Fitting an antibody to a surface of acids and oily side chains

How can one antibody meet both charged loops and the oily faces of strands and helices? Charges need partners when buried, while nonpolar patches need a close fit. That is the problem posed by this orphan protein from Gammaproteobacteria.

Target: MELYKQEFGQNFDLGFDFKDHPYLIDKSWHNDQCPSFYFKVGEQYYVLWVDYADVEQREEDTPRYVIVEAINEGTSELPEVYAGGGKIVFECEGYTDLKLFLACSQQSHVTH

Starting antibody Fv: VH: QVQLVQSGAEVKKPGASVKVSCKASGYDFTRHPMHWVRQAPGQGLEWMGETRPRINIKTYNEKFKGKATMTRDTSTSTAYMELSSLRSEDTAVYYCTIRQYSDEPKVYWGQGTLVTVSS VL: DIVMTQTPLSLSVTPGQPASISCRSSQSLFSPFLELAIEWYLQKPGQSPKLLIYKASNRASGVPDRFSGSGSGTDFTLKISRVEAEDVGVYYCFQRFGSDITFGQGTKLEIK

A model of the two together, with the target as the first chain:
């Protein structure tokens, strides 16, 4: 069973199929407000926060999906990704917008 | 009904500090981000920074890091923006503003606070 | 950092005639998503700014249908099909894309 379901419930709805985004690494923890996942673009780490579909279950009146800059305080082999104090790089309510952002981020091999 | 009511106009000397308040009502202040925007006389709008209820997500425009300090007091539903080491270039109207998340964004602005920095 | 450049900075229009205001962003990794973050505001004399357009092309509630927004990538346009006297003020394009939240310089619209 996926970590986010262990930490937030078997029926937690991400609003998308987690398997469509294999580069997302689940770092969810039940003491956080919602599930979280980290990923890289180049050498920069990011954390995706996935809040509840129902706004009334959220701790903040903010968009369902929030991506912030993060720092790996561990090693490349044993990452310890921390989003504290990081800047928000993207946020949206719907998966359509999130999907477009994530797809573009993973095509970051720039020819310039 | 969402309202953002700011403190009154201030006149300050160079080198002083000023703290502008923004009292919020009509929504859950403890759950909602707040932005600060300034507008110098005859100039355009300039985003200064954002606070969110979670302490781990704070963002300042690079220009205002070390200059502005944005805080909130949830017991009084009041946000604060403090500017230090004031210069004449800091003369401006300062706005607080929020965006309510919905299908269409609803954006509310405070009435603005004029801060005048002069000798 | 994303820089938003408006043209023209000043516009003088005969009532009933169209007006067009351009907003161009600097290039960034996130330029393909910028339309999701593009808004247009009108600040009438002596008032706080008011939202006209969100997500580049959606009119806010209460905004007359003579206002329209378009654009994608780095280029965005606000059009007024027939300018009226109450349209006087300064028009700002705005983007919120992570920590690079910026306004354009503004376009002052006046009646001839």
């Amino acid at each position: 069973m996926e970590l986010y379901k262990q930490e937030f419930g078997q029926n937690f709805d991400l609003g998308f199929d987690f398997k469509d985004h294999p580069y997302l690494i689940d770092k969810s923890w039940h003491n956080d407000q919602c599930p979280s996942f980290y990923f890289k673009v180049g050498e920069q780490y990011y954390v995706l926060w996935v809040d509840y579909a129902d706004v009334e279950q959220r701790e903040e009146d903010t968009p369902r999906y929030v991506i912030v800059e993060a720092i790996n305080e561990g090693t490349s082999e044993l990452p310890e990704v921390y989003a504290g104090g990081g800047k928000i790089v993207f946020e949206c309510e719907g998966y359509t917008d999130l999907k477009l952002f994530l797809a573009c981020s993973q095509q970051s091999h720039v020819t310039h | 009904q969402v309202q953002l009511v700011q403190s009154g106009a201030e006149v300050k000397k160079p080198g002083a500090s000023v703290k502008v308040s923004c009292k919020a009502s009509g929504y859950d202040f403890t759950r909602h981000p707040m932005h600060w925007v300034r507008q110098a006389p005859g100039q355009g709008l300039e985003w200064m920074g954002e606070t969110r209820p979670r302490i781990n997500i704070k963002t300042y425009n690079e220009k205002f890091k070390g200059k502005a300090t944005m805080t909130r007091d949830t017991s009084t539903s009041t946000a604060y923006m403090e500017l230090s080491s004031l210069r004449s270039e800091d003369t401006a109207v300062y706005y607080c503003t929020i965006r309510q998340y919905s299908d269409e964004p609803k954006v509310y602005w405070g009435q603005g606070t004029l801060v005048t920095v002069s000798s | 950092d994303i820089v938003m450049t408006q043209t023209p900075l000043s516009l003088s229009v005969t009532p009933g005639q169209p007006a067009s205001i351009s907003c161009r962003s600097s290039q960034s990794l996130f330029s393909p998503f910028l339309e999701l973050a593009i808004e247009w505001y009108l600040q009438k004399p002596g008032q706080s700014p008011k939202l006209l357009i969100y997500k580049a092309s959606n009119r806010a509630s209460g905004v007359p249908d003579r206002f329209s927004g378009s654009g994608s990538g780095t280029d965005f346009t606000l059009k007024i099909s027939r300018v009226e006297a109450e349209d006087v003020g300064v028009y700002y394009c705005f983007q919120r894309f992570g920590s690079d939240i910026t306004f354009g310089q503004g376009t002052k619209l006046e009646i001839k």

Numbering runs sequentially along each chain. All structures and outcomes are computed, with changes in binding reflecting how a structure prediction model judges each interface.

What do heavy-chain R52S and light-chain S99F do to a starting design that the model cannot place reliably?

Prediction: The variant ranks lower. Its position is also uncertain, so contacts offer no explanation.

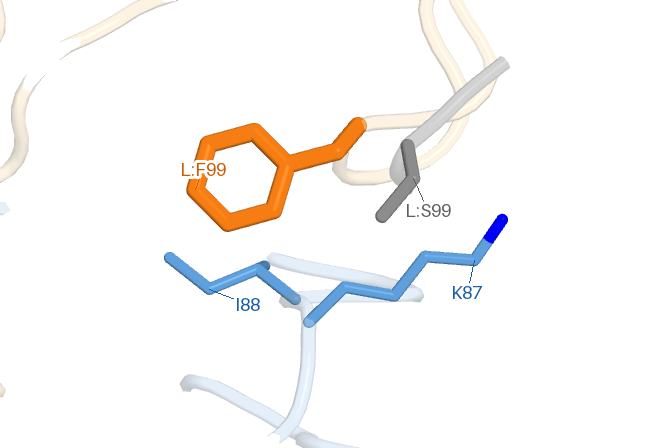
Light-chain S99F near target K87 and I88, with the old side chain gray, the new one orange and target residues blue. Only one of the repeated predictions is pictured each time, with dashes for its possible hydrogen bonds; the text follows the consensus of the predictions, so the two can differ.

What about heavy-chain K106R with light-chain F33L, again with no known contacts beforehand?

Prediction: This is a better predicted binder, and both swaps stay. The antibody now settles into place, with light-chain L33 against target L100, F101 and C104, while heavy-chain R106 makes no consistent contact. Leucine plausibly suits this oily helix face, though the swaps are not tested separately.

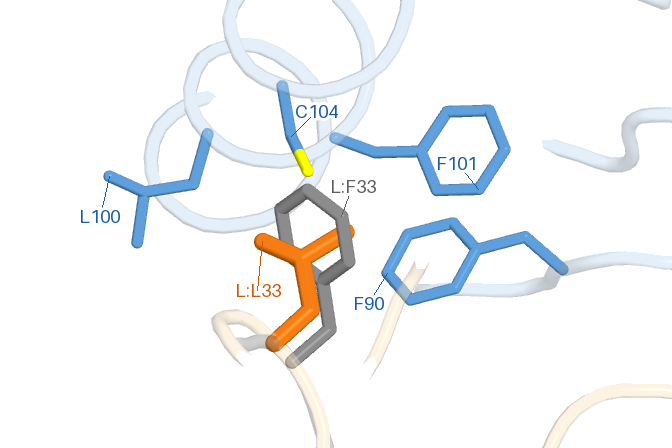
Light-chain F33L with target F90, L100, F101 and C104.

Heavy-chain R52 lies against target I88 and forms a salt bridge with E91, while heavy-chain Y101 rests on target T62 and P63. What follows from R52S and Y101N?

Prediction: Binding is less likely, by the model, and the placement becomes uncertain again. Shortening both side chains probably gives up charge pairing and contact surface.

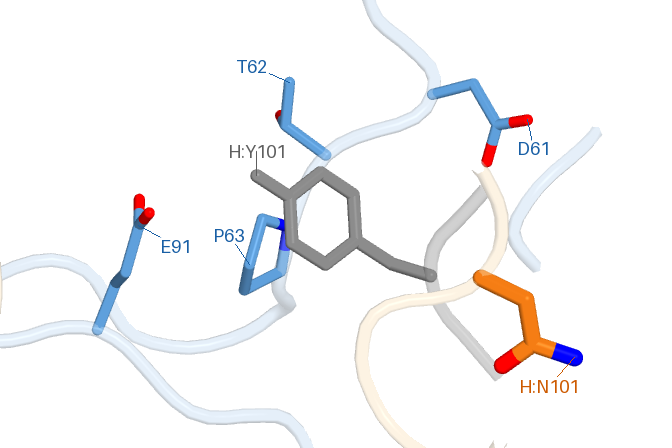
Heavy-chain Y101N with target D61, T62, P63 and E91.

Heavy-chain P53 grazes target E60, and light-chain L29 grazes target C104 and S108. How do P53S and L29R fare?

Prediction: The pair ranks higher and is kept. Heavy-chain S53 makes a backbone hydrogen bond to target E60, perhaps because removing proline frees an amide hydrogen. Light-chain R29 only brushes target V41, Y46 and S108, and light-chain L36 leaves target L100.

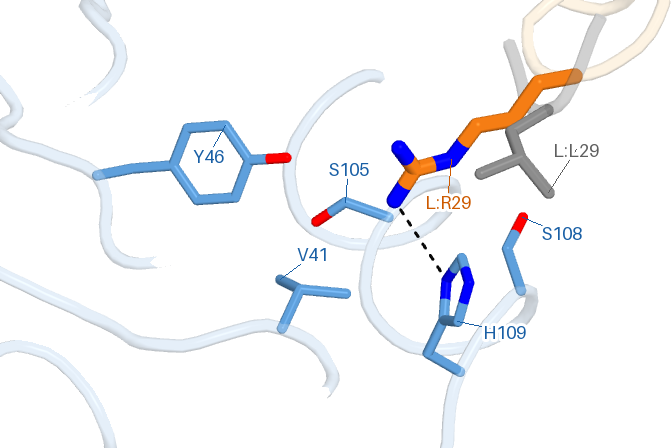
Light-chain L29R with target V41, Y46, S105 and S108.

Light-chain F30 covers target F101, C104 and S105, and light-chain P32 meets C104. What happens with F30M and P32W?

Prediction: The result is a poorer predicted binder. Light-chain W32 keeps target C104, but M30 loses it, and light-chain F97 parts from target F101. Flexible methionine may cover the helix less well than a ring, or tryptophan may be too bulky.

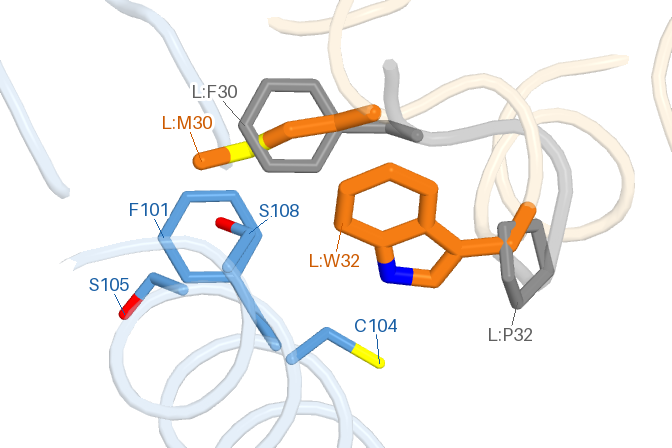
Light-chain F30M and P32W with target F101, C104 and S105.

Heavy-chain P33 contacts target T62, heavy-chain I57 contacts target I88, and light-chain G98 skims target I88, V89 and F90. What of P33K, I57G and G98S together?

Prediction: The design ranks far lower, with no dependable placement. Lost nonpolar contact or crowding at the former glycine could be responsible.

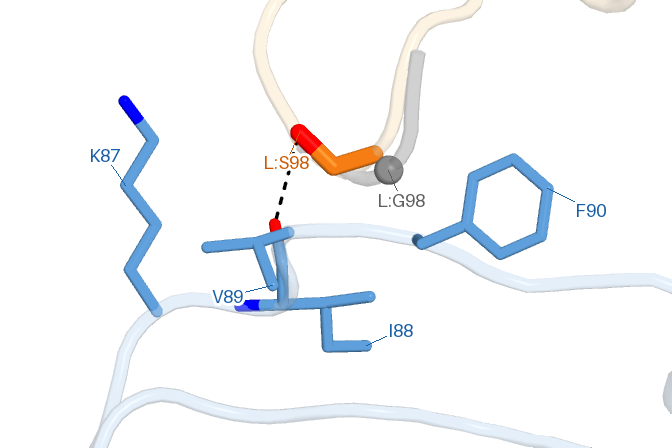
Light-chain G98S with target K87, I88, V89 and F90.

Heavy-chain H32 touches and hydrogen-bonds to target D61, while light-chain P32 sits on target C104. What do H32Y and P32F bring?

Prediction: The antibody is far more likely to bind, by the model, and both swaps carry forward. Heavy-chain Y32 lies against target D61 without that hydrogen bond, and light-chain F32 reaches target L100 as well as C104. In the heavy chain, P33 replaces R31 against target E60, R52 gains target T62, and S102 makes a backbone hydrogen bond to target D61. The rings may seat both chains more snugly.

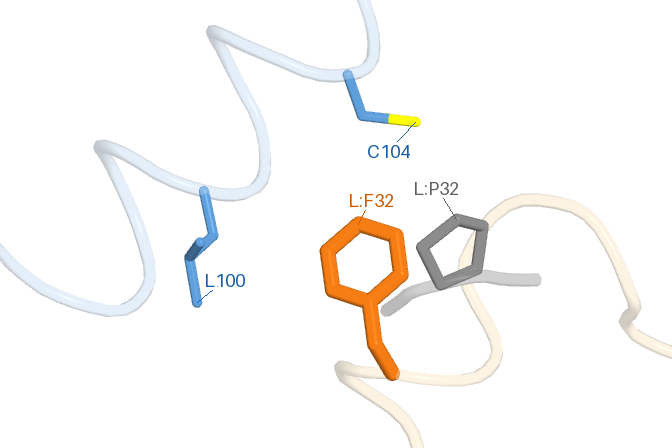
Light-chain P32F with target L100 and C104.

Light-chain R29 now hydrogen-bonds to target S108, and light-chain G98 lightly meets the target stretch from I88 to E91. How do R29K and G98Y compare?

Prediction: They make a much poorer predicted binder. Light-chain K29 meets target V110, and Y98 hydrogen-bonds to target Y46 and the V89 backbone. However, light-chain S99 loses its hold on target I88, and light-chain L33 leaves target D97. Tyrosine may displace a loop that fits closely with glycine.

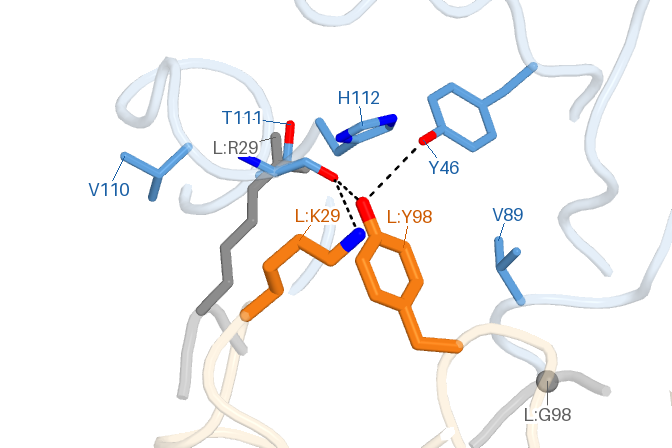
Light-chain G98Y and R29K with target Y46, V89 and V110, the old binder overlaid on the new pose.

Heavy-chain Y101 spans target D61, T62 and P63, and light-chain L33 nestles among target F90, D97, L100 and F101. What comes of Y101N with L33I?

Prediction: The ranking falls steeply. Heavy-chain N101 retains only target P63, and light-chain I33 only target F90 and L100. Neighboring heavy-chain contacts with the acidic loop also go. Asparagine probably covers too little, and isoleucine's earlier branching may fit poorly.

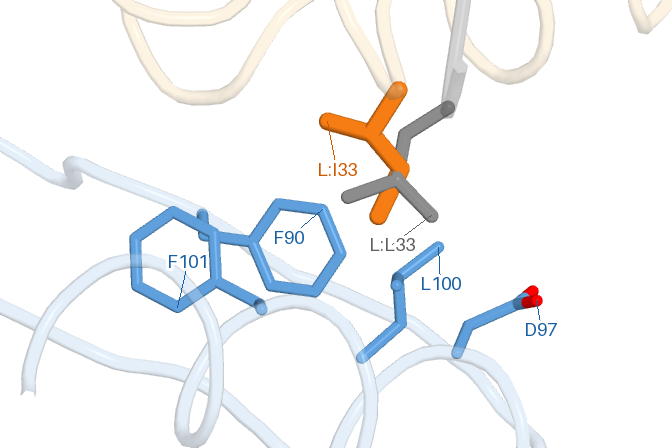
Light-chain L33I with target F90, D97, L100 and F101.

Heavy-chain R54 touches target Q33, pairs with D51 and makes a backbone hydrogen bond to E60. Heavy-chain Q100 grazes target D61, and light-chain A37 has no regular contact. What about R54K, Q100A and A37G?

Prediction: This variant ranks higher and becomes the best design so far. Heavy-chain K54 preserves arginine's interactions, the other two positions keep their roles, and light-chain R29 loses its bond to target S108. The contacts do not explain the gain.

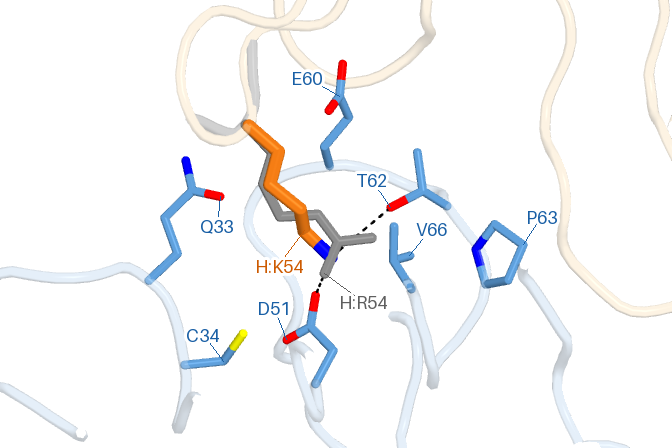
Heavy-chain R54K with target Q33, D51 and E60.

Heavy-chain Y32 rests on target D61, light-chain R29 brushes target C104 and S105, and light-chain D100 forms a salt bridge with target K87. What do Y32L, R29L and D100G change?

Prediction: Binding becomes far less likely, by the model. All three new residues make only glancing contact. Heavy-chain R31 gains a salt bridge to target D61, but heavy-chain P33 and R52 slip from target E60 and T62. Losing the tyrosine ring may unsettle this region.

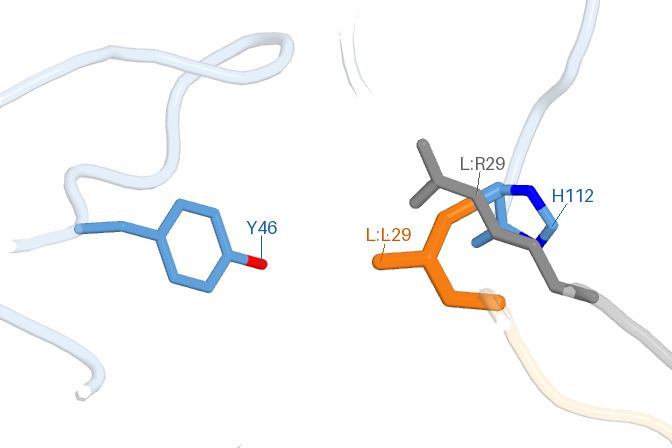
Light-chain R29L with target Y46 and H112, the old binder overlaid on the new pose.

Heavy-chain R52 meets target T62, I88 and E91, while light-chain F97 lies against target F90 and F101. Where do R52S and F97K lead?

Prediction: They give a far poorer predicted binder. The antibody shifts, putting heavy-chain S52 by target G84 and light-chain K97 in a salt bridge with target E80. That pairing apparently cannot replace the original salt bridge and aromatic contacts.

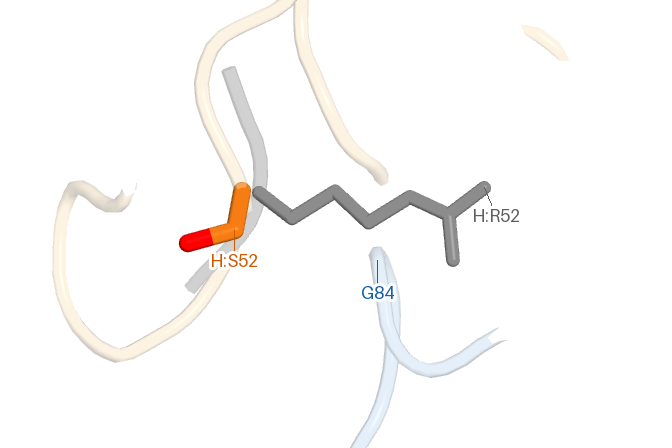
Heavy-chain R52S with target G84, the old binder overlaid on the new pose.

Light-chain L33 contacts target F90, D97 and F101, and light-chain R96 pairs with target E91. How do L33W and R96H perform?

Prediction: The pair ranks much lower. Light-chain H96, shorter and mostly neutral, hardly reaches target E91. W33 adds target L100 and C104 but loses D97, while light-chain F30 and L36 lose contacts. Crowding and the missing salt bridge may both contribute.

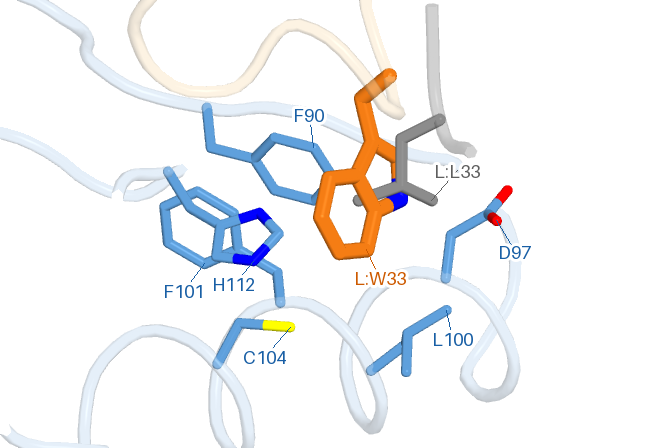
Light-chain L33W with target F90, D97, L100, F101 and C104.

Light-chain F30 lies on target F101 and C104, and light-chain D100 pairs with target K87. What is the effect of F30Y and D100S?

Prediction: The ranking is about level, and neither swap is adopted. Light-chain Y30 keeps the same partners, while S100 has none. Either ring seems acceptable, and the K87 salt bridge appears dispensable.

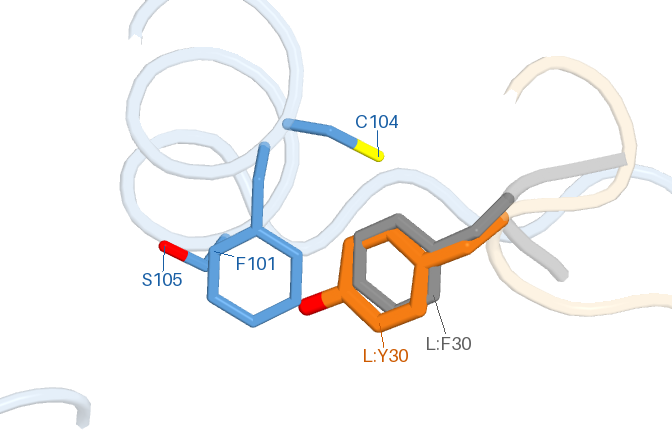
Light-chain F30Y with target F101, C104 and S105.

Heavy-chain S53 makes a backbone hydrogen bond to target E60, and light-chain R29 skirts target C104 and S105. What happens with S53D and R29S?

Prediction: The variant is about as likely to bind, by the model, and is set aside. Heavy-chain D53 keeps the bond, heavy-chain K54 settles against target E60, and light-chain S29 makes no lasting contact. Neither original side chain seems essential.

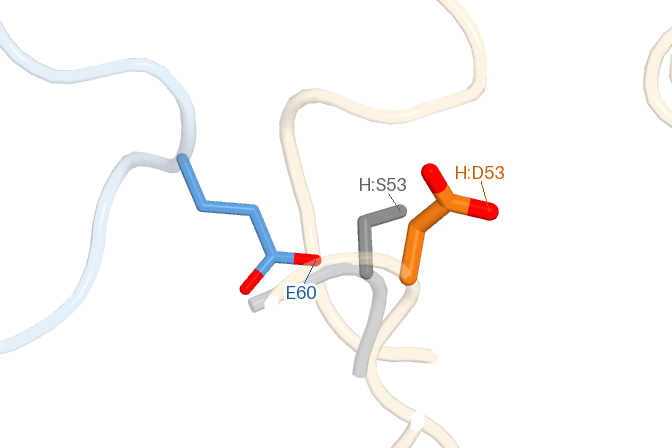
Heavy-chain S53D with target E60.

With heavy-chain R52 against target T62, I88 and E91, and light-chain G98 beside target I88 to E91, what do R52Y and G98E do?

Prediction: The design ranks far lower and cannot be placed reliably. Removing a positive charge and adding a negative one near target E91 is a plausible cause, as is crowding.

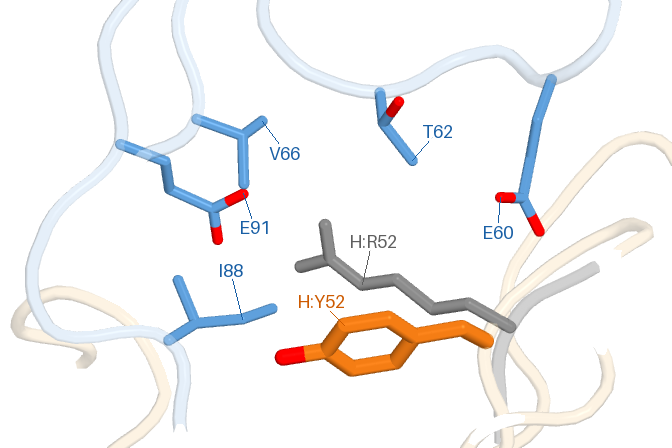
Heavy-chain R52Y with target E60, T62, I88 and E91, the variant overlaid on the earlier pose.

Heavy-chain R52 has those same partners, and heavy-chain S102 grazes target V55 and D61. What about R52V with S102H?

Prediction: This is a poorer predicted binder. Heavy-chain H102 rests on target V55 and heavy-chain R31 pairs with target D61, but V52 only brushes target E60, T62 and I88. The gains probably fail to offset the lost E91 salt bridge.

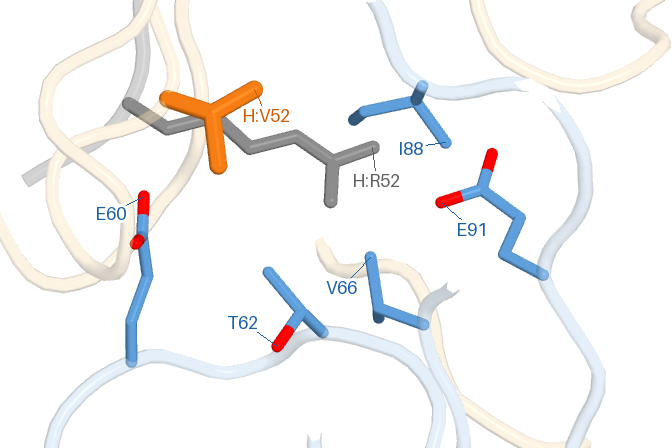
Heavy-chain R52V with target E60, T62, I88 and E91.

The best design overall comes from the round that introduced R54K, and it ranks far above the start. It carries heavy-chain H32Y, P53S, R54K, Q100A and K106R, and light-chain L29R, P32F, F33L and A37G.

Final sequence: VH: QVQLVQSGAEVKKPGASVKVSCKASGYDFTRYPMHWVRQAPGQGLEWMGETRSKINIKTYNEKFKGKATMTRDTSTSTAYMELSSLRSEDTAVYYCTIRAYSDEPRVYWGQGTLVTVSS VL: DIVMTQTPLSLSVTPGQPASISCRSSQSRFSFLLELGIEWYLQKPGQSPKLLIYKASNRASGVPDRFSGSGSGTDFTLKISRVEAEDVGVYYCFQRFGSDITFGQGTKLEIK

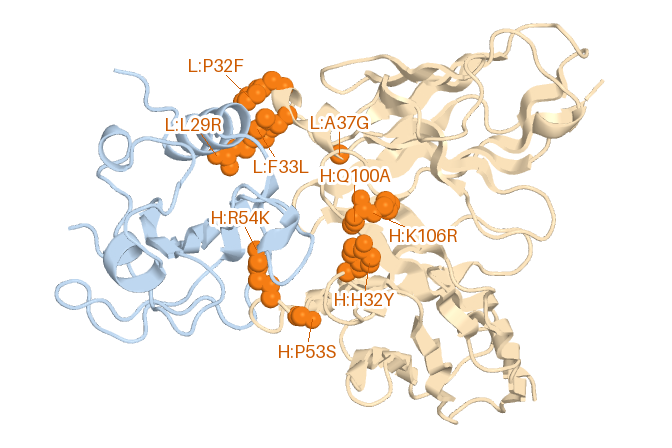
The final complex, with the target pale blue, the binder pale orange and side chains changed from the start as orange spheres.

What does this target want from a binder? Since swaps always came in groups, individual preferences are inferred. The predictions favor long, positive side chains facing its acids: heavy-chain R52 and light-chain R96 at target E91, and heavy-chain K54 at target D51. Along the target loop from E60 to P63, they favor tyrosines at heavy-chain 32 and 101, with backbone hydrogen bonds from heavy-chain 31, 53, 54 and 101.

For the oily patch around target F90, F101 and C104, they favor rings at light-chain 30, 32 and 97 and leucine at light-chain 33. Glycine at light-chain 98 seems to let neighboring S99 hold target I88. Light-chain 29 and 100 tolerate serine, and heavy-chain 53 tolerates aspartate. The predictions argue against replacing heavy-chain R52, shrinking either tyrosine, enlarging light-chain G98, reshaping light-chain L33 or putting a charge in place of light-chain F97.